Designing a nanobody against an AB hydrolase-1 domain-containing protein

The site on this AB hydrolase-1 domain-containing protein posed a mixed chemical problem. Its loops offered backbone groups for hydrogen bonding, while its helices set hydrophobic side chains beside positive charges. A binder had to cover the greasy parts without stranding the polar ones. All structures and binding effects described here were computed rather than measured.

Target sequence: MLFKTSDNVEINYQLTGKGKIIVLVNGFGAYQEIWSAQVPFLNKLEYQVLTYDHRNMGKSQRTEKGHTIERLTQDLNELTSFLKIKQAIFIGHSMGASIIFCLMKNNPKLVKQTLLIDQSPKMLNDENWKYGFMDYTKENYLKKCQERPRVHETYNGLNNNVYAKLMKAKKANPFNRKDNVDLLENHMSLDWRKVLETTTIPTTFFVAKESPYYREGYEKNLKQKNSRINSFIMSPTGHVIMAEIPQQFNIKLKDILK

Starting nanobody sequence: QVQLVESGGGLVQAGGSLRLSCAASGFTSSIYVTNWFRRAPGKEREFVAAITSYRGKTFYTDSVQGRFTISRDHAKNTVSLQMNSLRPEDTAVYYCAALVGGILDGPFYWGQGTRVTVSA

Backbone model:
């Protein structure tokens, strides 16, 4: 299905099932198909599930406009408003989690509860913050973002069924990383700690024990400052928890949503 | 410059075996996953098998589980698909494909394909 943003960008989305609404928010360069193990599971639990592809990604329009987390968050605001969604549960992976942090700042009434998959609230390390993205700092990140880091994103790969659907989507709608380095730079530059330290929204972090991107500890730092922050360390898994270990992830997700 | 070349296709009777090979060359970035896909006449491509570069984890579609084995030969820099107990429904063009860099944002390259025909 298609939605046109206020700045004339077409966004592909799917809305399936009936019941309370869950919105699944993709990471950088990703596809709505990454959630293929969650959508039918959540539908069976009587949730209505919204998935969508960000601008420049998946089945959504390619554009030079709005390569910022703020614009991607506004796209989500506009999509939910178009669909008459007044409140929902938001689940975000990686950059998708940062979009949800931005949403919590800009439109907190929309967010009933949020679950965040392998994303630190601040990606640039400094002398007082060691929980950022790899070894990236304010001084080096613009250069480092030019090339993909040489790491293994997953521990044991993706679930077979999810992998097959993802590869089909990638073949049909390739992602161009070079055209989106500016979005990545914007994403890296942002600090969401103040939002998370002050939010009254129930918030859960899924922390990947074998993530090449983030070490654990940011979740404990946040919990110390805000009792509404909860977390679970998931293992064995790398960056893409919901697709690497979907059975374990779905069981935990069901427990949290009770 | 970047190239994936499949070999080993052919005609075989049902119950027989074939071994496909995929040779990769010209890649400057690490291959994350090497895959086999297939396309039967009148159908879209479907996933068959994959092997990761890190830890060598293997994946198979249900219809080939137990009959096909994907493996890597580090010495020859090739990925192979051993196909045993072949059935007429395995008839397809088989494609090698490589996901380079990252599973989410990395590019995906395809070979030209090798034809497998399984006669009844």
């Amino acid at each position: 299905m298609l939605f046109k943003t206020s700045d004339n960008v077409e966004i592909n989305y799917q809305l399936t099932g009936k019941g309370k609404i869950i919105v699944l928010v993709n990471g950088f360069g990703a596809y709505q198909e990454i959630w293929s193990a969650q959508v039918p599971f959540l539908n069976k639990l009587e949730y209505q599930v919204l998935t969508y592809d960000h601008r420049n990604m998946g089945k959504s329009q390619r554009t030079e406009k709005g390569h910022t987390i703020e614009r991607l968050t506004q796209d989500l605001n506009e999509l939910t408003s178009f669909l008459k969604i007044k409140q929902a549960i938001f689940i975000g992976h990686s950059m998708g989690a940062s979009i949800i942090f931005c949403l919590m700042k800009n439109n907190p009434k929309l967010v009933k509860q949020t679950l965040l998959i392998d994303q630190s609230p601040k990606m640039l390390n400094d002398e007082n913050w060691k929980y950022g993205f790899m070894d990236y700092t304010k001084e080096n990140y613009l250069k480092k973002c030019q090339e993909r880091p040489r790491v293994h994103e997953t521990y044991n790969g993706l679930n077979n069924n999810v992998y097959a659907k993802l590869m089909k989507a990638k073949k049909a709608n390739p992602f161009n990383r070079k055209d989106n380095v500016d979005l990545l730079e914007n994403h890296m530059s942002l600090d969401w700690r103040k939002v998370l330290e002050t939010t009254t929204i129930p918030t859960t972090f899924f922390v990947a024990k074998e993530s090449p991107y983030y070490r654990e500890g940011y979740e404990k730092n946040l919990k110390q400052k805000n009792s509404r922050i909860n977390s679970f360390i998931m293992s064995p898994t790398g960056h893409v928890i919901m697709a690497e270990i979907p059975q374990q992830f779905n069981i935990k997700l069901k427990d949290i949503l009770k | 410059q970047v190239q994936l070349v499949e070999s080993g296709g052919g005609l075989v009777q049902a119950g027989g075996s074939l071994r496909l090979s995929c040779a990769a060359s010209g890649f400057t970035s690490s291959i994350y996953v090497t895959n086999w896909f297939r396309r039967a006449p009148g159908k879209e491509r479907e996933f068959v098998a994959a092997i990761t570069s890190y830890r060598g984890k293997t994946f198979y579609t249900d219809s080939v589980q137990g009959r096909f084995t994907i493996s890597r030969d580090h010495a020859k820099n090739t990925v192979s698909l051993q196909m045993n107990s072949l059935r007429p429904e395995d008839t397809a063009v088989y494609y090698c494909a490589a996901l380079v860099g990252g599973i989410l944002d990395g590019p995906f390259y395809w070979g030209q394909g090798t034809r497998v025909t399984v006669s009844a």

In the starting model, the nanobody's three binding loops (CDR1, CDR2 and CDR3) and its framework all touched the target. Each trial edited the working design, meaning the best design so far.

1. Tyr54Arg and Arg55Ile, both in CDR2, made predicted binding, in a word, worse. Binder Tyr54 had rested against target His152, while binder Arg55 had lain along target Tyr155 and hydrogen-bonded to Asn156. The variant could not be placed reliably. Isoleucine's side chain cannot form that bond, a plausible cost, although the two edits were not separated. Neither was kept.

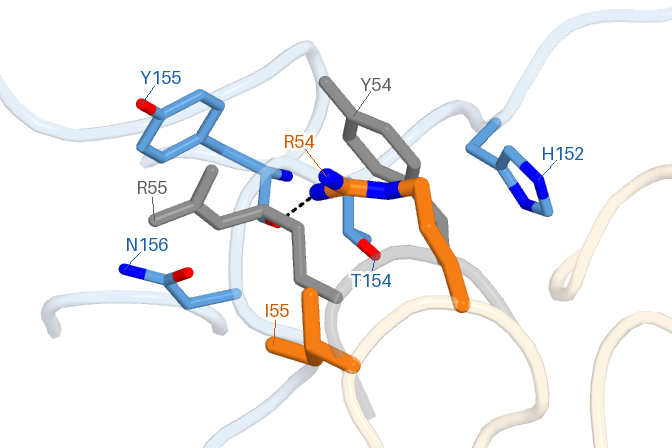
Tyr54Arg and Arg55Ile, with old side chains in gray, new ones in orange, and target His152, Thr154, Tyr155 and Asn156 in blue. Throughout, dashed lines are the polar contacts of just the one model drawn; the discussion ignores those that don't recur across predictions.

2. With Asn35Val in CDR1 and Gly102Phe in CDR3, the binder was computed to bind far less favorably than the working design. Binder Asn35 had hydrogen-bonded to target Tyr163, and binder Gly102 had only grazed target Arg148 and Glu153. No trustworthy complex emerged. Valine lacks the polar amide, and phenylalanine may have been too large for the glycine's place. Both edits were dropped.

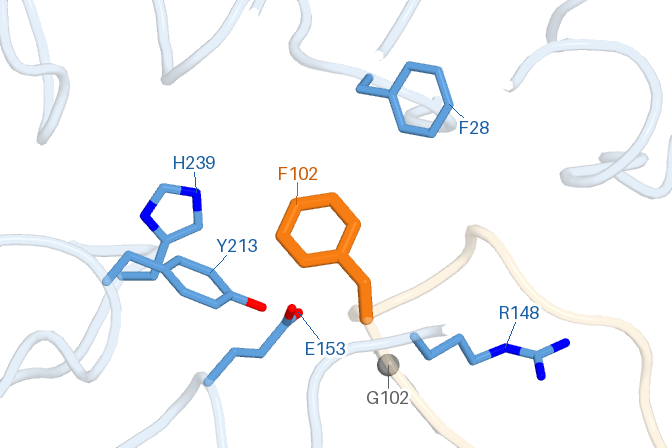
Gly102Phe with target Phe28, Arg148, Glu153, Tyr213 and His239.

3. The predicted effect of Ala50Val and Arg55Ser in CDR2 was greatly reduced engagement of the target. Binder Ala50 had touched target Tyr163, where a branched side chain might crowd the ring. Serine probably lacked the reach of Arg55 toward target Tyr155 and Asn156. Without a dependable model of the variant, both explanations remained inferences, and the working design stood.

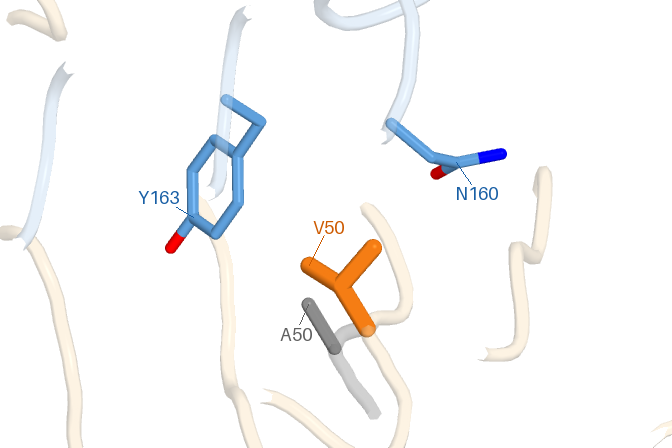
Ala50Val with target Asn160 and Tyr163.

4. Phe59Val in CDR2 and Ile103Lys in CDR3 gave a binder expected to be far looser than the working design. Binder Phe59 had covered target Gly157, Leu158 and Asn160. Binder Ile103 had nestled against target Leu158 and Tyr163, its backbone hydrogen-bonding to Glu153 and Lys170. The new arrangement was uncertain, but losing a ring or putting a charge among hydrophobic neighbors could each have been costly. The pair was discarded.

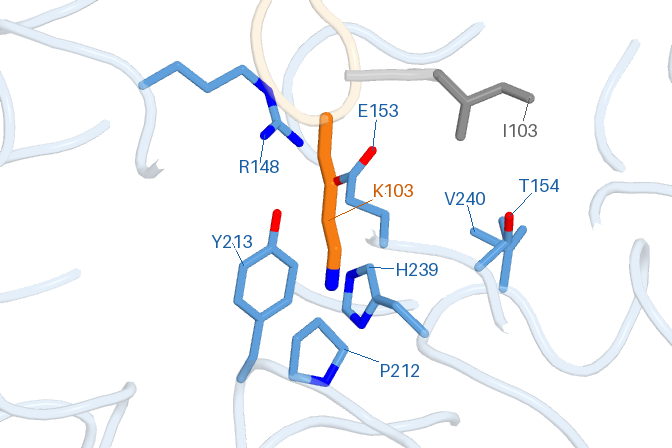
Ile103Lys, laid onto the earlier design's pose, with target Arg148, Glu153, Thr154, Tyr213 and Val240.

5. Given Ser29Gln in CDR1 and Ile103Lys again, predicted binding dropped steeply. Binder Ser29 had made no lasting target contact, and the variant found no convincing placement. Two large losses now shared Ile103Lys, suggesting that lysine suited this hydrophobic spot poorly, though it was never tested alone. The starting sequence remained the working design.

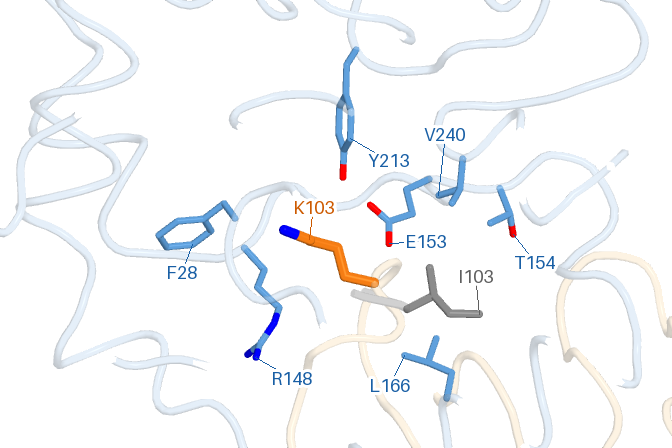
Ile103Lys with target Phe28, Arg148, Glu153, Leu166 and Val240.

6. Swapped into CDR3, Leu104Phe and Gly106Ser greatly boosted predicted binding. Binder Leu104 had touched target Ile34 and Val240; phenylalanine kept these and also reached Gly29, Ala30, Glu153 and Leu166. Both edited positions retained their backbone hydrogen bonds to target Lys170. Among shifts elsewhere, binder Lys57 gained a hydrogen bond to the backbone of target Leu158, and binder Arg45 no longer held its charge near target Lys171. The larger ring probably filled a mostly hydrophobic pocket more completely, although serine may also have helped by restraining the loop. Both edits entered the working design.

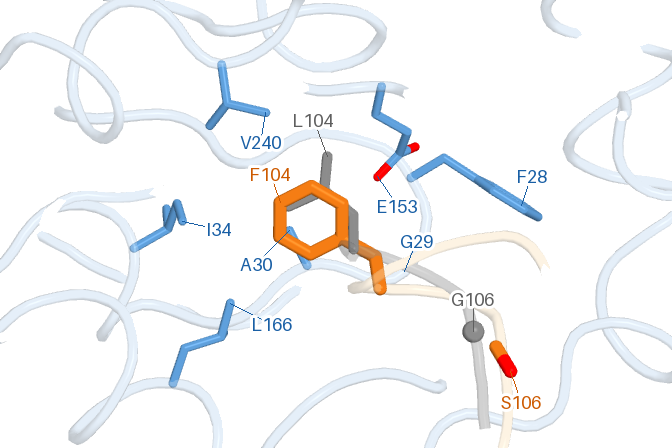
Leu104Phe and Gly106Ser with target Gly29, Ala30, Ile34, Glu153, Leu166 and Val240.

7. For Leu99Arg and Gly102Ser in CDR3, the prediction was, in short, far worse. Binder Leu99 had leaned on target Met167 and Lys170, so arginine would have brought positive charge toward a lysine. Serine added a side chain where binder Gly102 had skimmed target Arg148 and Glu153. Either could have mattered, but the modelled complex was too uncertain to tell. Neither edit was retained.

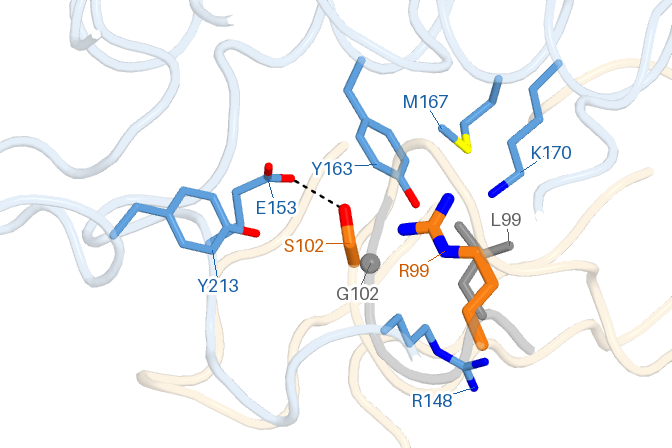
Leu99Arg and Gly102Ser with target Arg148, Glu153, Met167 and Lys170.

8. Carrying Tyr54Arg in CDR2 and Gly101Asn in CDR3, the binder was computed to bind more favorably than the working design. Binder Arg54 preserved the contact with target His152 and added hydrogen bonds to the backbone of Thr154 and Tyr155. Binder Asn101 kept glycine's backbone hydrogen bond to target Arg148 while settling against Arg148, Pro149 and Arg150. Both polar side chains seemed suited to this target loop, and neither could take sole credit. The result also hinted that Arg55Ile had been the liability in trial 1, although the surrounding sequence differed. Both edits were carried forward.

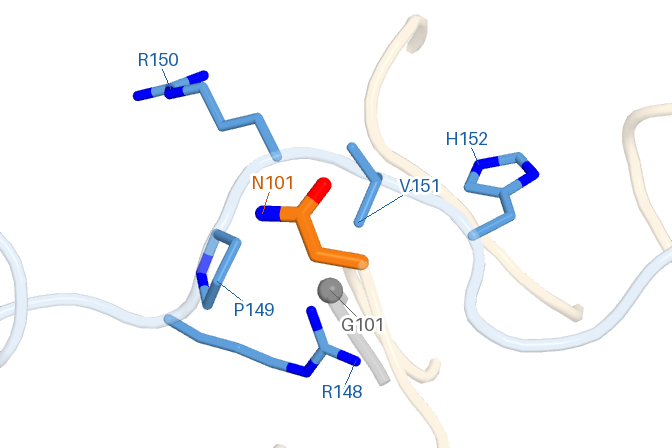
Gly101Asn with target Arg148, Pro149, Arg150, Val151 and His152.

9. Thr52Tyr in CDR2 and Leu99Phe in CDR3 reduced predicted engagement relative to the working design. Binder Thr52 had lacked a steady partner, whereas tyrosine met target Gly157 and Tyr163 and hydrogen-bonded to the backbone of Leu158. Binder Phe99 touched target Met167 and Lys170, as leucine had. These contacts did not explain the loss, and the edits were set aside.

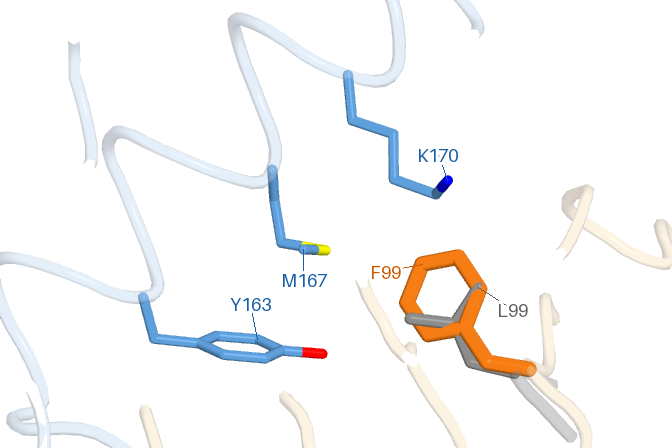
Leu99Phe with target Tyr163, Met167 and Lys170.

10. Asn101Asp and Phe108Glu in CDR3 left a binder predicted to hold far more loosely. The nanobody adopted a different pose. Its Asp101 made a backbone hydrogen bond to target Lys170 in place of asparagine's contacts with Arg148, Pro149 and Arg150. Binder Phe108 had spread across target Met167, Lys170 and Lys171, while glutamate offered only a salt bridge to Lys170. Pairing charges apparently did not repay the lost packing, and the working design was unchanged.

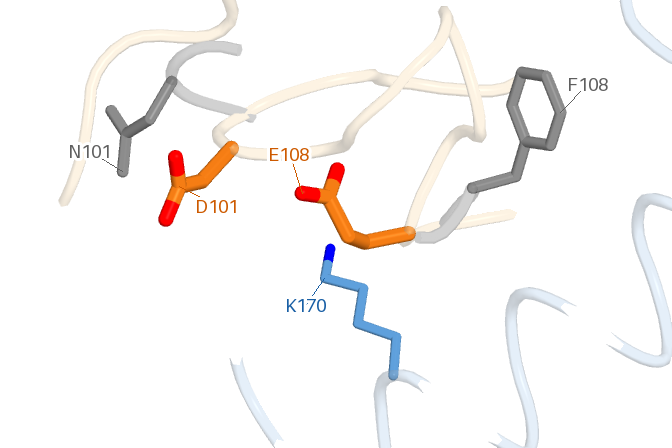
Asn101Asp and Phe108Glu with target Lys170, the old binder laid onto the new pose.

11. With Ala50Ile in CDR2 and Gly102Asp in CDR3, modelled binding fell sharply. Binder Asp102 pressed against target Glu153, bringing like charges together. Binder Ile50 still touched target Tyr163, but in the framework Phe37 lost target Lys171, and Phe47 lost target Ala164 and Met167. Charge repulsion, extra bulk at position 50, or both may have outweighed new contacts made by binder Arg54 and Lys57. The pair was dropped.

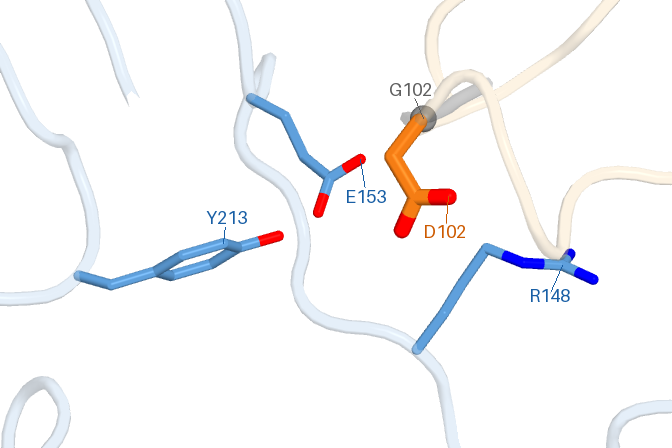
Gly102Asp with target Arg148, Glu153 and Tyr213.

12. Introduced into CDR2, Lys57Ser and Phe59Leu impaired predicted binding. Binder Lys57 had lain against target Gly157 and hydrogen-bonded to the backbone of Leu158; serine bonded to the backbone of Asn156 instead. Binder Leu59 kept phenylalanine's partners, target Asn160 and Tyr163. Elsewhere, binder Ser29 gained a hydrogen bond to target Arg150, and binder Phe47 lost target Met167. The smaller side chains perhaps covered this stretch less fully, and neither was adopted.

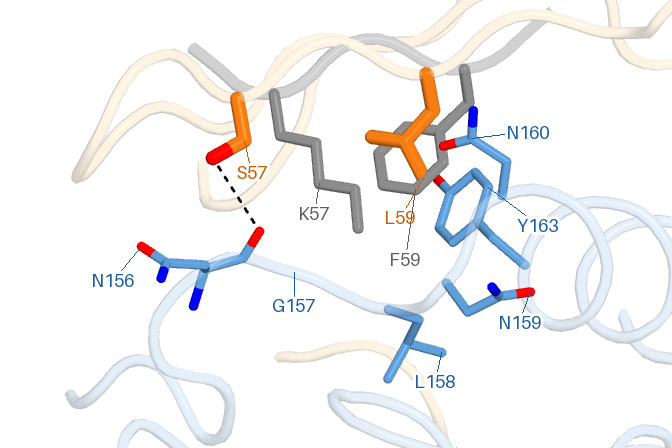
Lys57Ser and Phe59Leu with target Asn156, Gly157, Leu158, Asn160 and Tyr163.

13. For Ser29Asp in CDR1 and Phe104Leu in CDR3, one word summed up the prediction: worse. Binder Asp29 formed a salt bridge with target Arg150, where serine had made no steady contact. Binder Leu104 retained target Ala30, Leu166 and the backbone bond to Lys170, but gave up Gly29, Ile34, Glu153 and Val240. Since binder Ser106 was still present, this supported a role for the ring in trial 6, although Ser29Asp prevented a clean test. The working design kept Ser29 and Phe104.

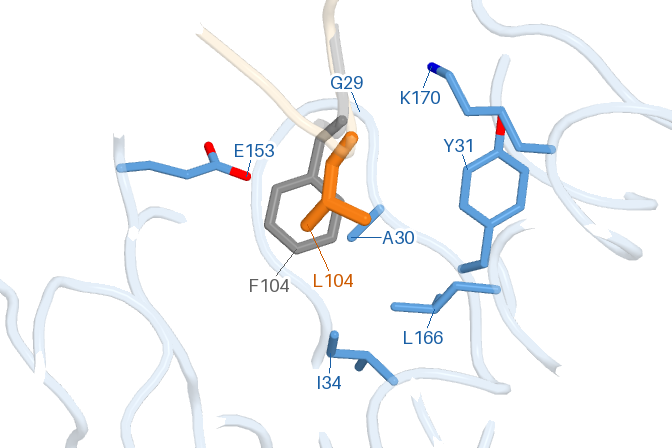
Phe104Leu with target Gly29, Ala30, Ile34, Glu153, Leu166 and Lys170.

14. With Tyr32Ser in CDR1 and Leu99Lys in CDR3, computed binding compared very unfavorably with the working design. Binder Tyr32 had rested on target His152 and hydrogen-bonded to Thr154, contacts probably beyond serine's reach. Lysine at binder position 99, like arginine earlier, may have been repelled by target Lys170. No reliable structure was available to check either idea, and both edits were discarded.

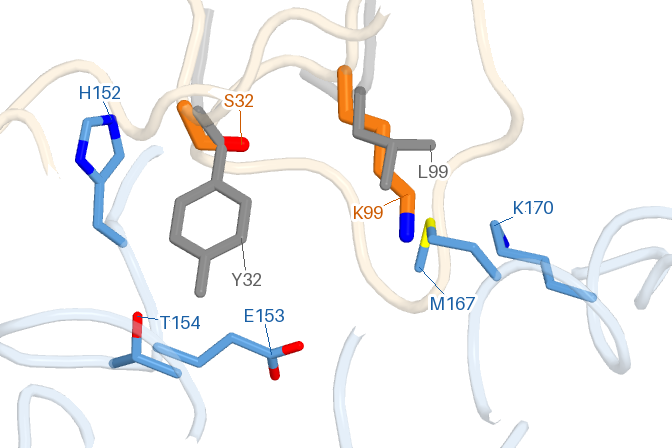
Tyr32Ser and Leu99Lys, laid onto the earlier design's pose, with target His152, Thr154, Met167 and Lys170.

The best design overall came from trial 8 and carried Tyr54Arg, Gly101Asn, Leu104Phe and Gly106Ser. It was predicted to bind far better than the starting nanobody, with moderate confidence in the modelled interface.

Final nanobody sequence: QVQLVESGGGLVQAGGSLRLSCAASGFTSSIYVTNWFRRAPGKEREFVAAITSRRGKTFYTDSVQGRFTISRDHAKNTVSLQMNSLRPEDTAVYYCAALVNGIFDSPFYWGQGTRVTVSA

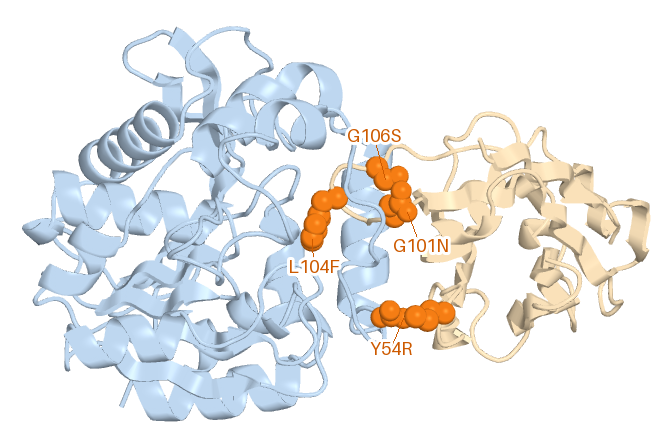
The whole final complex, with the target in pale blue, the binder in pale orange and the side chains that differ from the start as orange spheres.

Because edits always came in pairs, the preferences at single positions remained inferences. In CDR3, the predictions favored an aromatic ring at 104 against target Ile34, Leu166 and Val240, supported by hydrophobic binder residues Leu99, Ile103 and Phe108. They also favored designs with Asn101 along target Arg148 to Arg150 and Ser106 beside target Lys170. Binder Asp105, never edited, supplied salt bridges to target Arg148 and Arg177.

Outside CDR3, the predictions favored long hydrogen-bonding side chains at binder Tyr32, Arg54, Arg55 and Lys57, facing the target loop from His152 to Leu158. Around target Tyr163, they favored keeping the binder's polar Asn35, small Ala50 and aromatic Phe59, while framework Phe37, Phe47 and Trp110 lay along the target's helical surface. They disfavored designs that replaced binder Gly102, enlarged Ala50, shortened those long polar side chains, put positive charge at 99 or 103, or traded aromatic packing for a salt bridge.